The surface this binder covers spans helices, strands and loops of a GNAT family acetyltransferase from Solirubrobacter. It is a patchwork of acidic side chains, arginines and nonpolar groups. Against it sits a helical minibinder of 87 residues.

Target sequence: MIAFGGAGVEAELARIVNAAYETGEVGIWRPGWQRVTADRMHELVAAGEIAVAWDGDTPVGCVRVQRLDERTAMFGMLSVDPAAHGSGLGRALIAFAEGAYDVAEMELELLIPRGAPHPSKVRLHDWYSRLGYHQTGRRDFEEPDLTRPADLFVYRKTLCAVTP

Starting binder: SRRERLERRIRRFFRDLRRVARRNGLRDPMLRRLFEKLYRYSGGREVYRDGRLTEEGVRRVERYFLKHPEEFEEALRELYEIYRPMF

Here is the predicted structure of the unmutated complex.
Amino acid sequence: MIAFGGAGVEAELARIVNAAYETGEVGIWRPGWQRVTADRMHELVAAGEIAVAWDGDTPVGCVRVQRLDERTAMFGMLSVDPAAHGSGLGRALIAFAEGAYDVAEMELELLIPRGAPHPSKVRLHDWYSRLGYHQTGRRDFEEPDLTRPADLFVYRKTLCAVTP
Amino acid sequence: SRRERLERRIRRFFRDLRRVARRNGLRDPMLRRLFEKLYRYSGGREVYRDGRLTEEGVRRVERYFLKHPEEFEEALRELYEIYRPMF
């Protein structure tokens, strides 16, 4: 079951996110880097921006979904517990995000290091492409904790009318 | 020089802040707190209005950061914490 929520389990959600991105972004960041703290996750949950996938009372994945304007929403921090890999949960979380708001377009940003291809980022590009996303922009991204030069690529998908 | 590097880092801070402010708006409580801090650094001039940074507010905060680099570093860490969960 996927729904907006997460109150009471923010620390576990932060662990799931950080573990997923530690694996998915191997070699991009300094050791000890975190995508999100538990305190920050608490703020995002309180703002109503976190959709959680549940197995009973146990969170097993999440995605951040934001409405950007009348036409566009975006998602980020897509994370799936390793025990749930291969179950289609990532696709289900994206489908939830795509239906969360009455918008014409869905956006995501993918951090891609320059130079030698990063295997996980190549797989994500291929996966998003199969889901109907297209690269529509690129901008440089610099942060002190990066160990490699990188860009944020913008992907967009035109959504059909919202289907309940 | 060290000063030129600091000036470059401050300009980048505002470039990134403009992006973050447009996408997150003031619904993000951490972003609200950061703008409250910048308001004080500007000497009470608006830094954010209607999804955009103000030219005068930015100029005043830039001068403040040049005189108080430790407070610049704190604000920069806060901005990155806001930014990381976007992707």

Every structure and binding effect described here is computed, not measured.

At the start, the binder's helix 1 lies along target residues including Glu107, Glu109 and Arg139, while helix 2 and the loop before it meet the target's Arg40 and Glu43. Helix 4 and the tail reach the target's Trp33, Arg35 and Phe141. Each step mutates the parent sequence, meaning the best design so far.

## Step 1: D28V and F87H

Following D28V and F87H, predicted binding is far worse than with the parent sequence. The binder's loop residue Asp28 normally forms a salt bridge with target Arg40, and its terminal Phe87 nestles among target residues including Trp29, Leu111 and Leu152. Valine drops the charge, and histidine makes the ring more polar. Either could be responsible, and no reliable bound structure emerges.

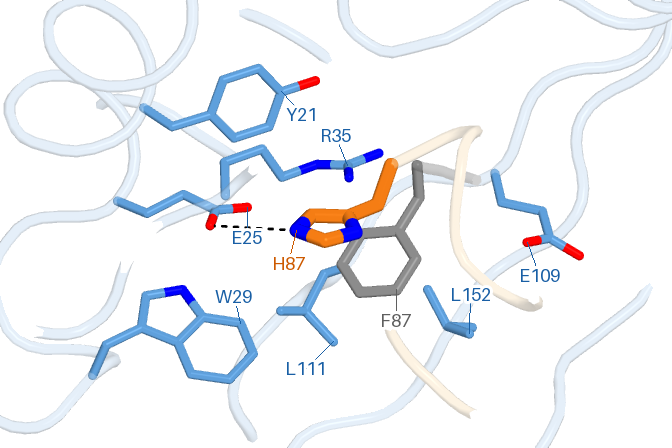
F87H near target Tyr21, Trp29, Arg35 and Leu111, with the old side chain gray, the new one orange and target residues blue. Only one of the repeated predictions is pictured each time, with dashes for its possible hydrogen bonds; some don't hold up in repeat predictions, and the text doesn't count them.

## Step 2: D28P

The D28P variant is predicted to bind far less tightly than the parent sequence. Proline cannot pair with target Arg40 as aspartate does, and it restricts the loop leading into helix 2. The variant cannot be placed with confidence, so lost charge and altered loop shape both remain possible causes.

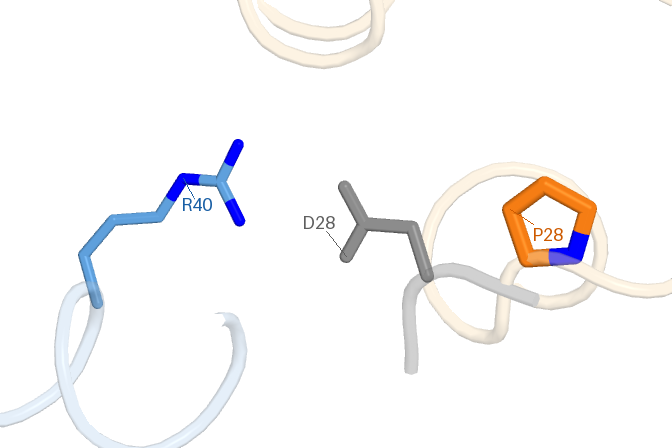
D28P beside target Arg40.

## Step 3: R84Q

Once R84Q is made, binding is expected to drop sharply. Binder Arg84, in helix 4, rests against target Trp33 and Arg35, hydrogen bonds to the backbone of target Gln34, and forms salt bridges with target Glu143 and Asp145. Glutamine is shorter and neutral, which may explain why no dependable complex is found.

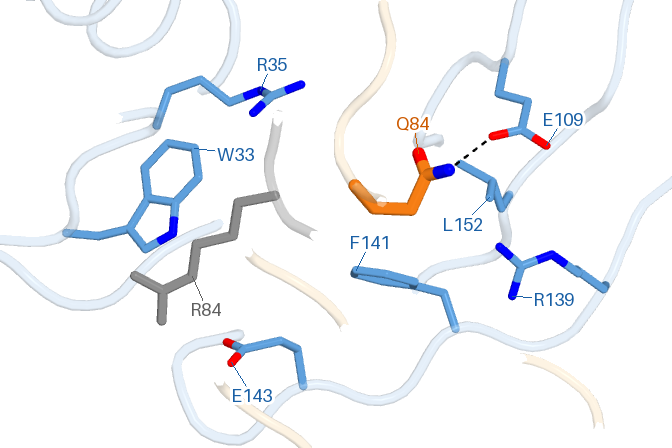
R84Q with target Trp33, Arg35 and Glu143.

## Step 4: I82M

The computed verdict on I82M is much worse binding. Binder Ile82, in helix 4, only grazes target Arg40, yet methionine leaves the binding position uncertain. The contacts do not explain so large a loss.

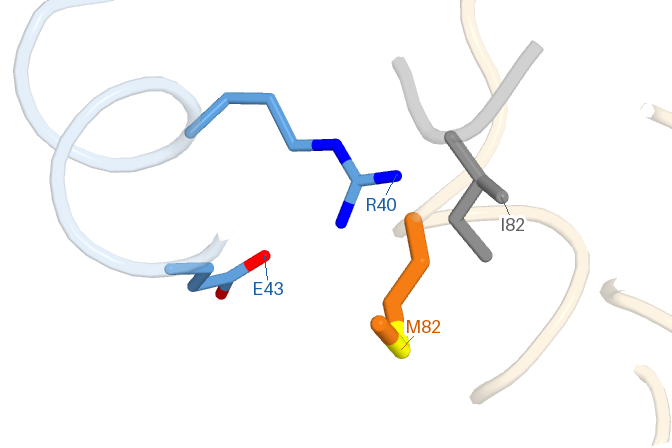
I82M near target Arg40 and Glu43.

## Step 5: R23M and R84A

In the modelled complex, R23M with R84A greatly reduces affinity. Binder Arg23, in helix 1, pairs with target Glu107 and Glu109, which neutral methionine cannot do. Alanine meanwhile strips away most of the side chain of binder Arg84. With no trustworthy structure for the variant, both losses are plausible contributors.

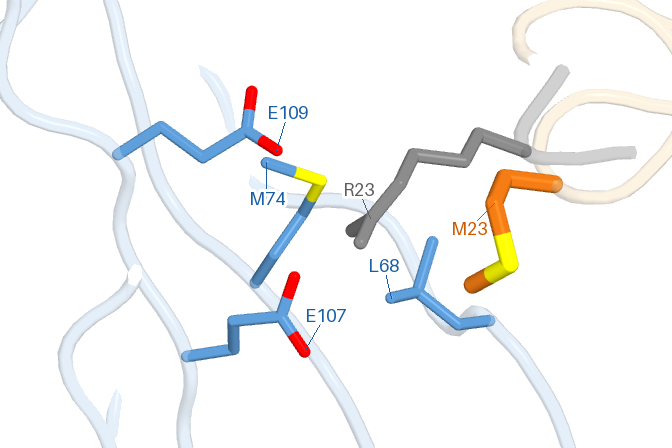
R23M, laid onto the earlier design's pose, near target Leu68, Glu107 and Glu109.

## Step 6: R33Y and I82V

R33Y and I82V together severely weaken predicted binding. Tyrosine removes the charge that links binder Arg33, in helix 2, to target Glu43, while valine shortens the side chain that brushes target Arg40. No clear docking arrangement results, and the effects cannot be separated. The starting binder remains the parent sequence.

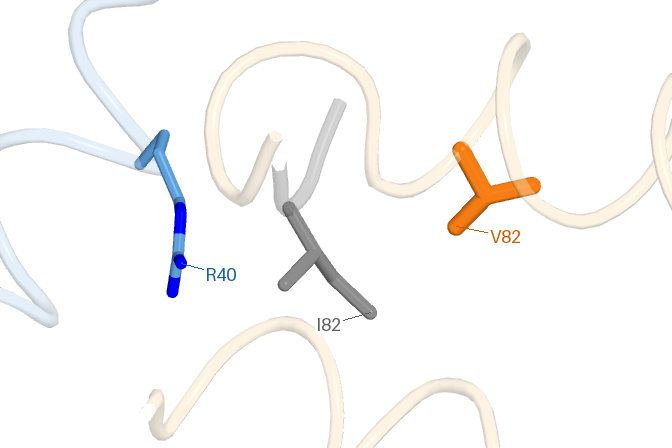
I82V, laid onto the earlier design's pose, beside target Arg40.

## Step 7: R12N

Following R12N, the target is predicted to be bound better than by the parent sequence. Binder Arg12, in helix 1, forms salt bridges with target Asp140 and Glu142. Asparagine instead hydrogen bonds to that glutamate, and binder Arg8 takes over the salt bridge to it.

Elsewhere, binder Leu76 gains contact with target Pro144, and binder Tyr80 with target Phe141, though losses include the salt bridge from binder Arg15 to target Asp140. The smaller side chain may let the binder settle more comfortably around this target loop. R12N is carried forward.

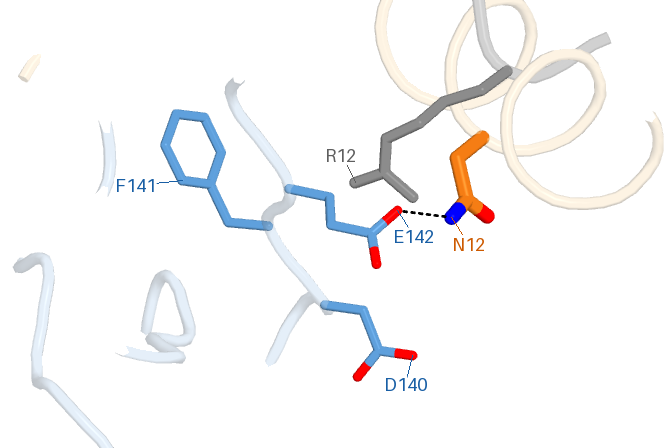
R12N with target Asp140, Phe141 and Glu142.

## Step 8: E55R and L76E

The variant with E55R and L76E is computed to bind far less tightly than the new parent sequence. Binder position 55, in helix 3, has no lasting target contact with either side chain, and position 76, in helix 4, touches target Pro144 before and after. These contacts leave the loss unexplained, and the pair is dropped.

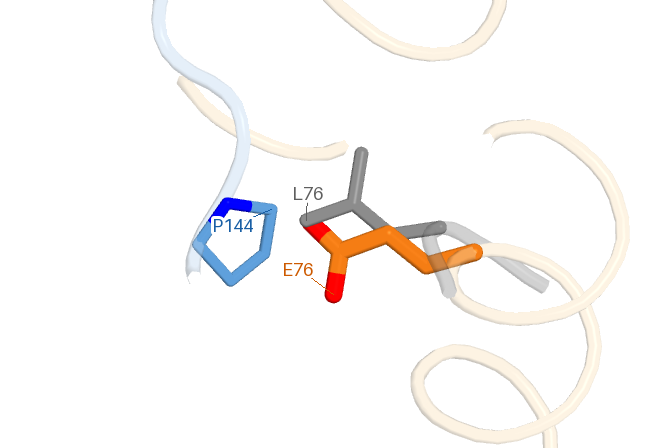
L76E beside target Pro144.

## Step 9: Y41P and R84Y

With Y41P and R84Y in place, binding is expected to fall steeply. Binder Tyr41 makes no consistent target contact, but proline could disrupt helix 2 there. At binder position 84, tyrosine cannot reproduce arginine's salt bridges to target Glu143 and Asp145. Either change might account for the lack of a reliable complex.

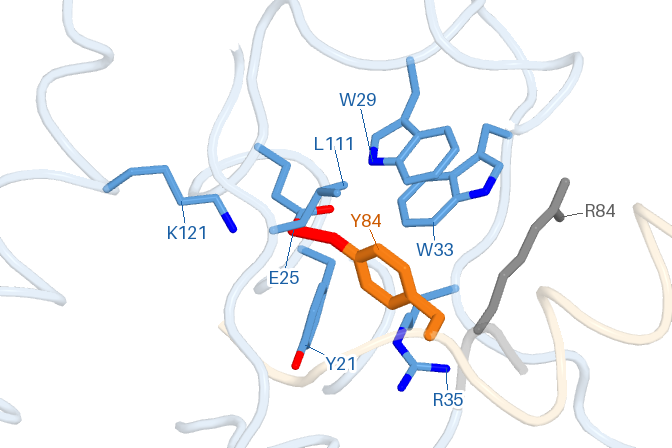
R84Y with target Tyr21, Trp29, Trp33 and Arg35.

## Step 10: N24L

For N24L, the predicted verdict is much poorer binding. Binder Asn24, in helix 1, hydrogen bonds to target Arg64 and Gln66, whereas leucine only skims the glutamine. New contacts elsewhere, such as binder Met86 against target Met74, apparently cannot make up for removing an amide from this polar patch.

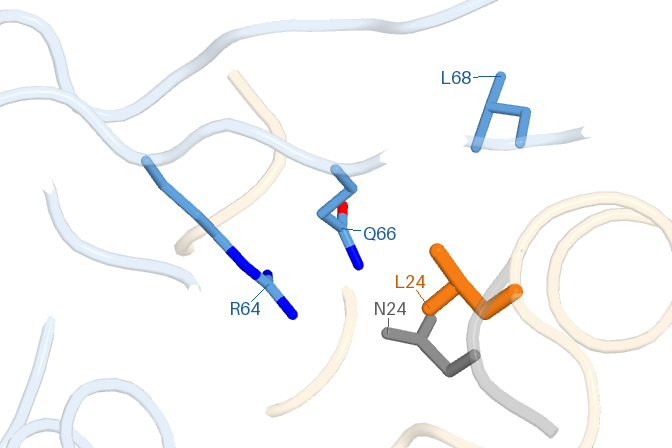
N24L with target Arg64, Gln66 and Leu68.

## Step 11: R84A and P85D

For the modelled complex, R84A with P85D brings a large loss of affinity. Binder Pro85, at the end of helix 4, sits against the nonpolar Val36 and Met77 of the target. Aspartate brings a charge to that spot, while alanine removes the salt bridges of binder Arg84. Both may hurt, and the variant has no well-defined placement.

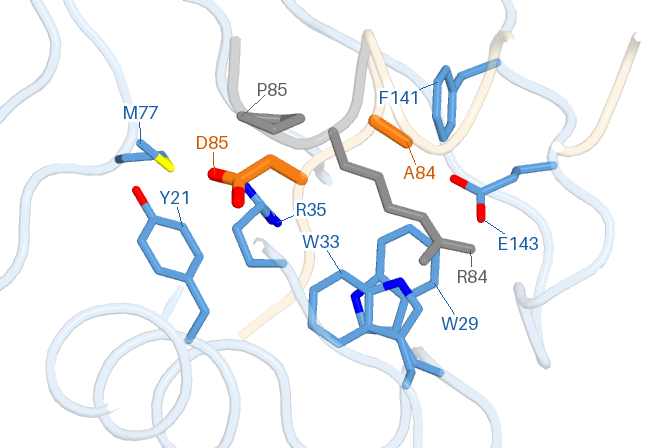
P85D and R84A, laid onto the earlier design's pose, near target Trp33, Arg35, Met77 and Glu143.

## Step 12: R9Y and I82E

R9Y and I82E greatly weaken predicted binding. Binder Arg9, in helix 1, has no stable target contact, and binder Ile82 hardly reaches target Arg40. The variant yields no convincing complex, and the contacts offer no explanation. Together with steps 4 and 6, this hints that isoleucine supports the binder's own structure.

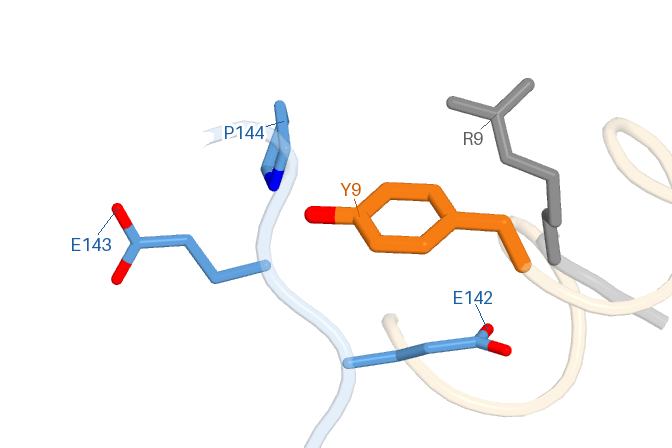
R9Y, laid onto the earlier design's pose, near target Glu142, Glu143 and Pro144.

## Step 13: P85D

Following P85D alone, computed binding is far worse than with the parent sequence. Aspartate keeps the backbone hydrogen bond to target Arg64 but trades the target's Val36 and Met77 for its Leu44 and Arg40, even forming a salt bridge with the latter. Binder Asn12 also loses its hydrogen bond to target Glu142. The new charge pair seems a poor substitute for proline's rigid, nonpolar ring.

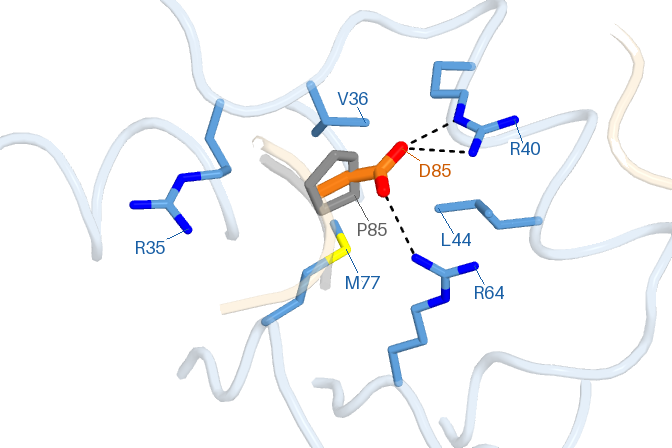
P85D with target Val36, Arg40, Leu44, Arg64 and Met77.

## Step 14: R23Q and R33G

The variant with R23Q and R33G is predicted to hold the target much less tightly. Binder Gln23 stays against target Leu68 and hydrogen bonds to target Gln66, but arginine's salt bridges to target Glu107 and Glu109 are gone. Binder Gly33 gives up the bridge to target Glu43 and may loosen helix 2. Lost charge pairing is a likely cause, though neither mutation is tested alone.

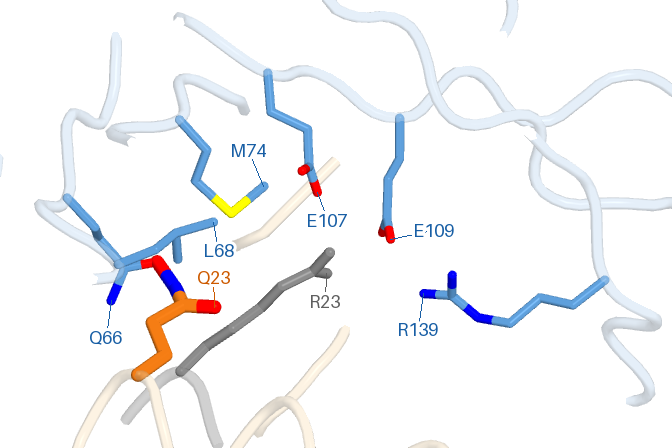
R23Q with target Gln66, Leu68, Glu107 and Glu109.

## Step 15: R84L

Once R84L is introduced, binding is expected to decrease greatly. Leucine offers nonpolar surface but no charge for target Glu143 and Asp145, and the bound arrangement again becomes uncertain. As with the other replacements of binder Arg84, the missing ingredients appear to be reach and positive charge.

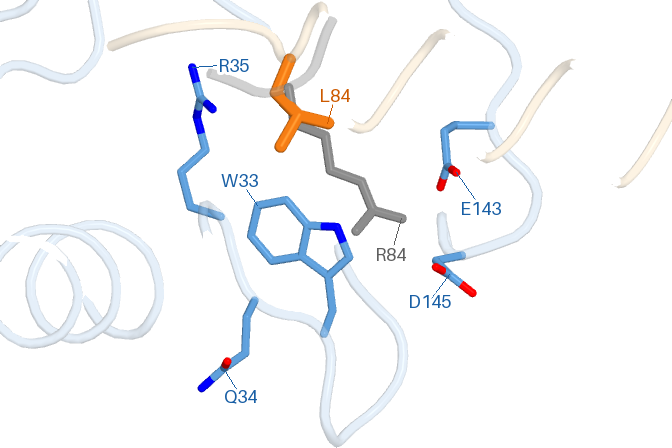
R84L with target Trp33, Arg35, Glu143 and Asp145.

## Step 16: M30W

The predicted verdict on M30W is roughly steady binding. At this helix 2 position, methionine and tryptophan both lean on target Arg40. Among other shifts, binder Asp16 gains a salt bridge with target Arg139, while binder Arg33 loses its bridge to target Glu43. Gains and losses may cancel, and the parent sequence keeps methionine.

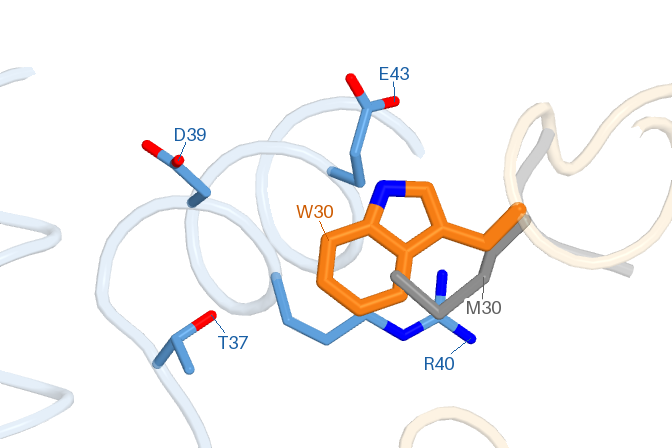
M30W with target Thr37, Asp39, Arg40 and Glu43.

## Step 17: R19H and L76E

In the modelled complex, R19H with L76E greatly enhances affinity. Binder Arg19, in helix 1, hydrogen bonds to the backbone of target Asp140 but holds its positive charge close to target Arg139. Histidine, usually neutral, stays against that arginine and hydrogen bonds to both it and target Glu109. Binder Glu76 touches target Pro144 as leucine does, and binder Glu81 gains contact with target Thr37.

Relief of charge repulsion is a plausible explanation. However, neither mutation is tested alone, and L76E also appears in the unfavorable pair of step 8, so the credit cannot be divided. Both are carried forward.

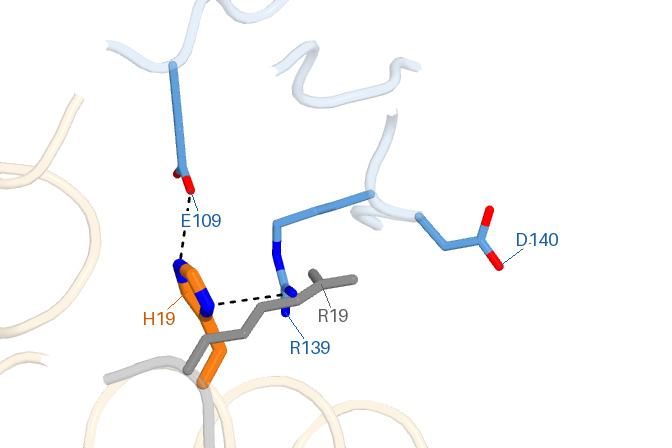
R19H with target Glu109, Arg139 and Asp140.

## What the predictions favor

The best design overall carries R12N, R19H and L76E. It has a confidently modelled interface and is predicted to bind far better than the start.

Final binder: SRRERLERRIRNFFRDLRHVARRNGLRDPMLRRLFEKLYRYSGGREVYRDGRLTEEGVRRVERYFLKHPEEFEEAERELYEIYRPMF

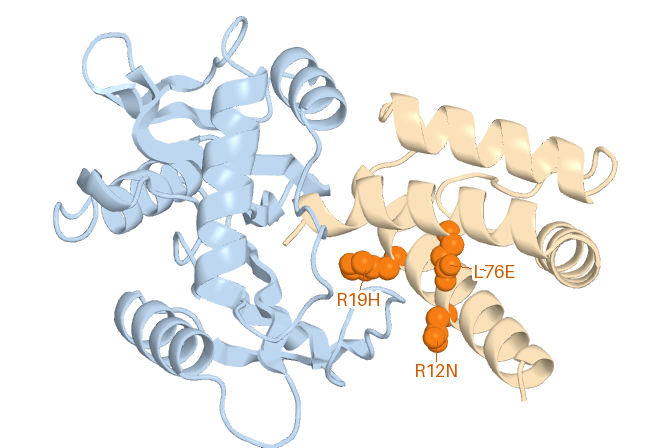
The final complex, with the target pale blue, the binder pale orange and the side chains changed by R12N, R19H and L76E as orange spheres.

The predictions favor a binder anchored by its C-terminal end. That means a long, positive Arg84 for target Glu143 and Asp145, a nonpolar Pro85 against target Val36 and Met77, and probably an aromatic Phe87, although it is only changed in a pair. Binder Ile82 is worth keeping despite its modest contact.

Along helix 1, they favor the neutral hydrogen bonders Asn12 and Asn24, plus His19 when accompanied by Glu76 in helix 4. The binder's acidic Asp28 suits target Arg40, and its Arg23 and Arg33 appear to suit the target's glutamates. Binder position 30 accepts methionine or tryptophan.

The binder changes to avoid, by these predictions, are replacing Arg84 or Ile82, putting proline at 28, leucine at 24 or aspartate at 85, and probably holding a positive charge at 19, close to target Arg139.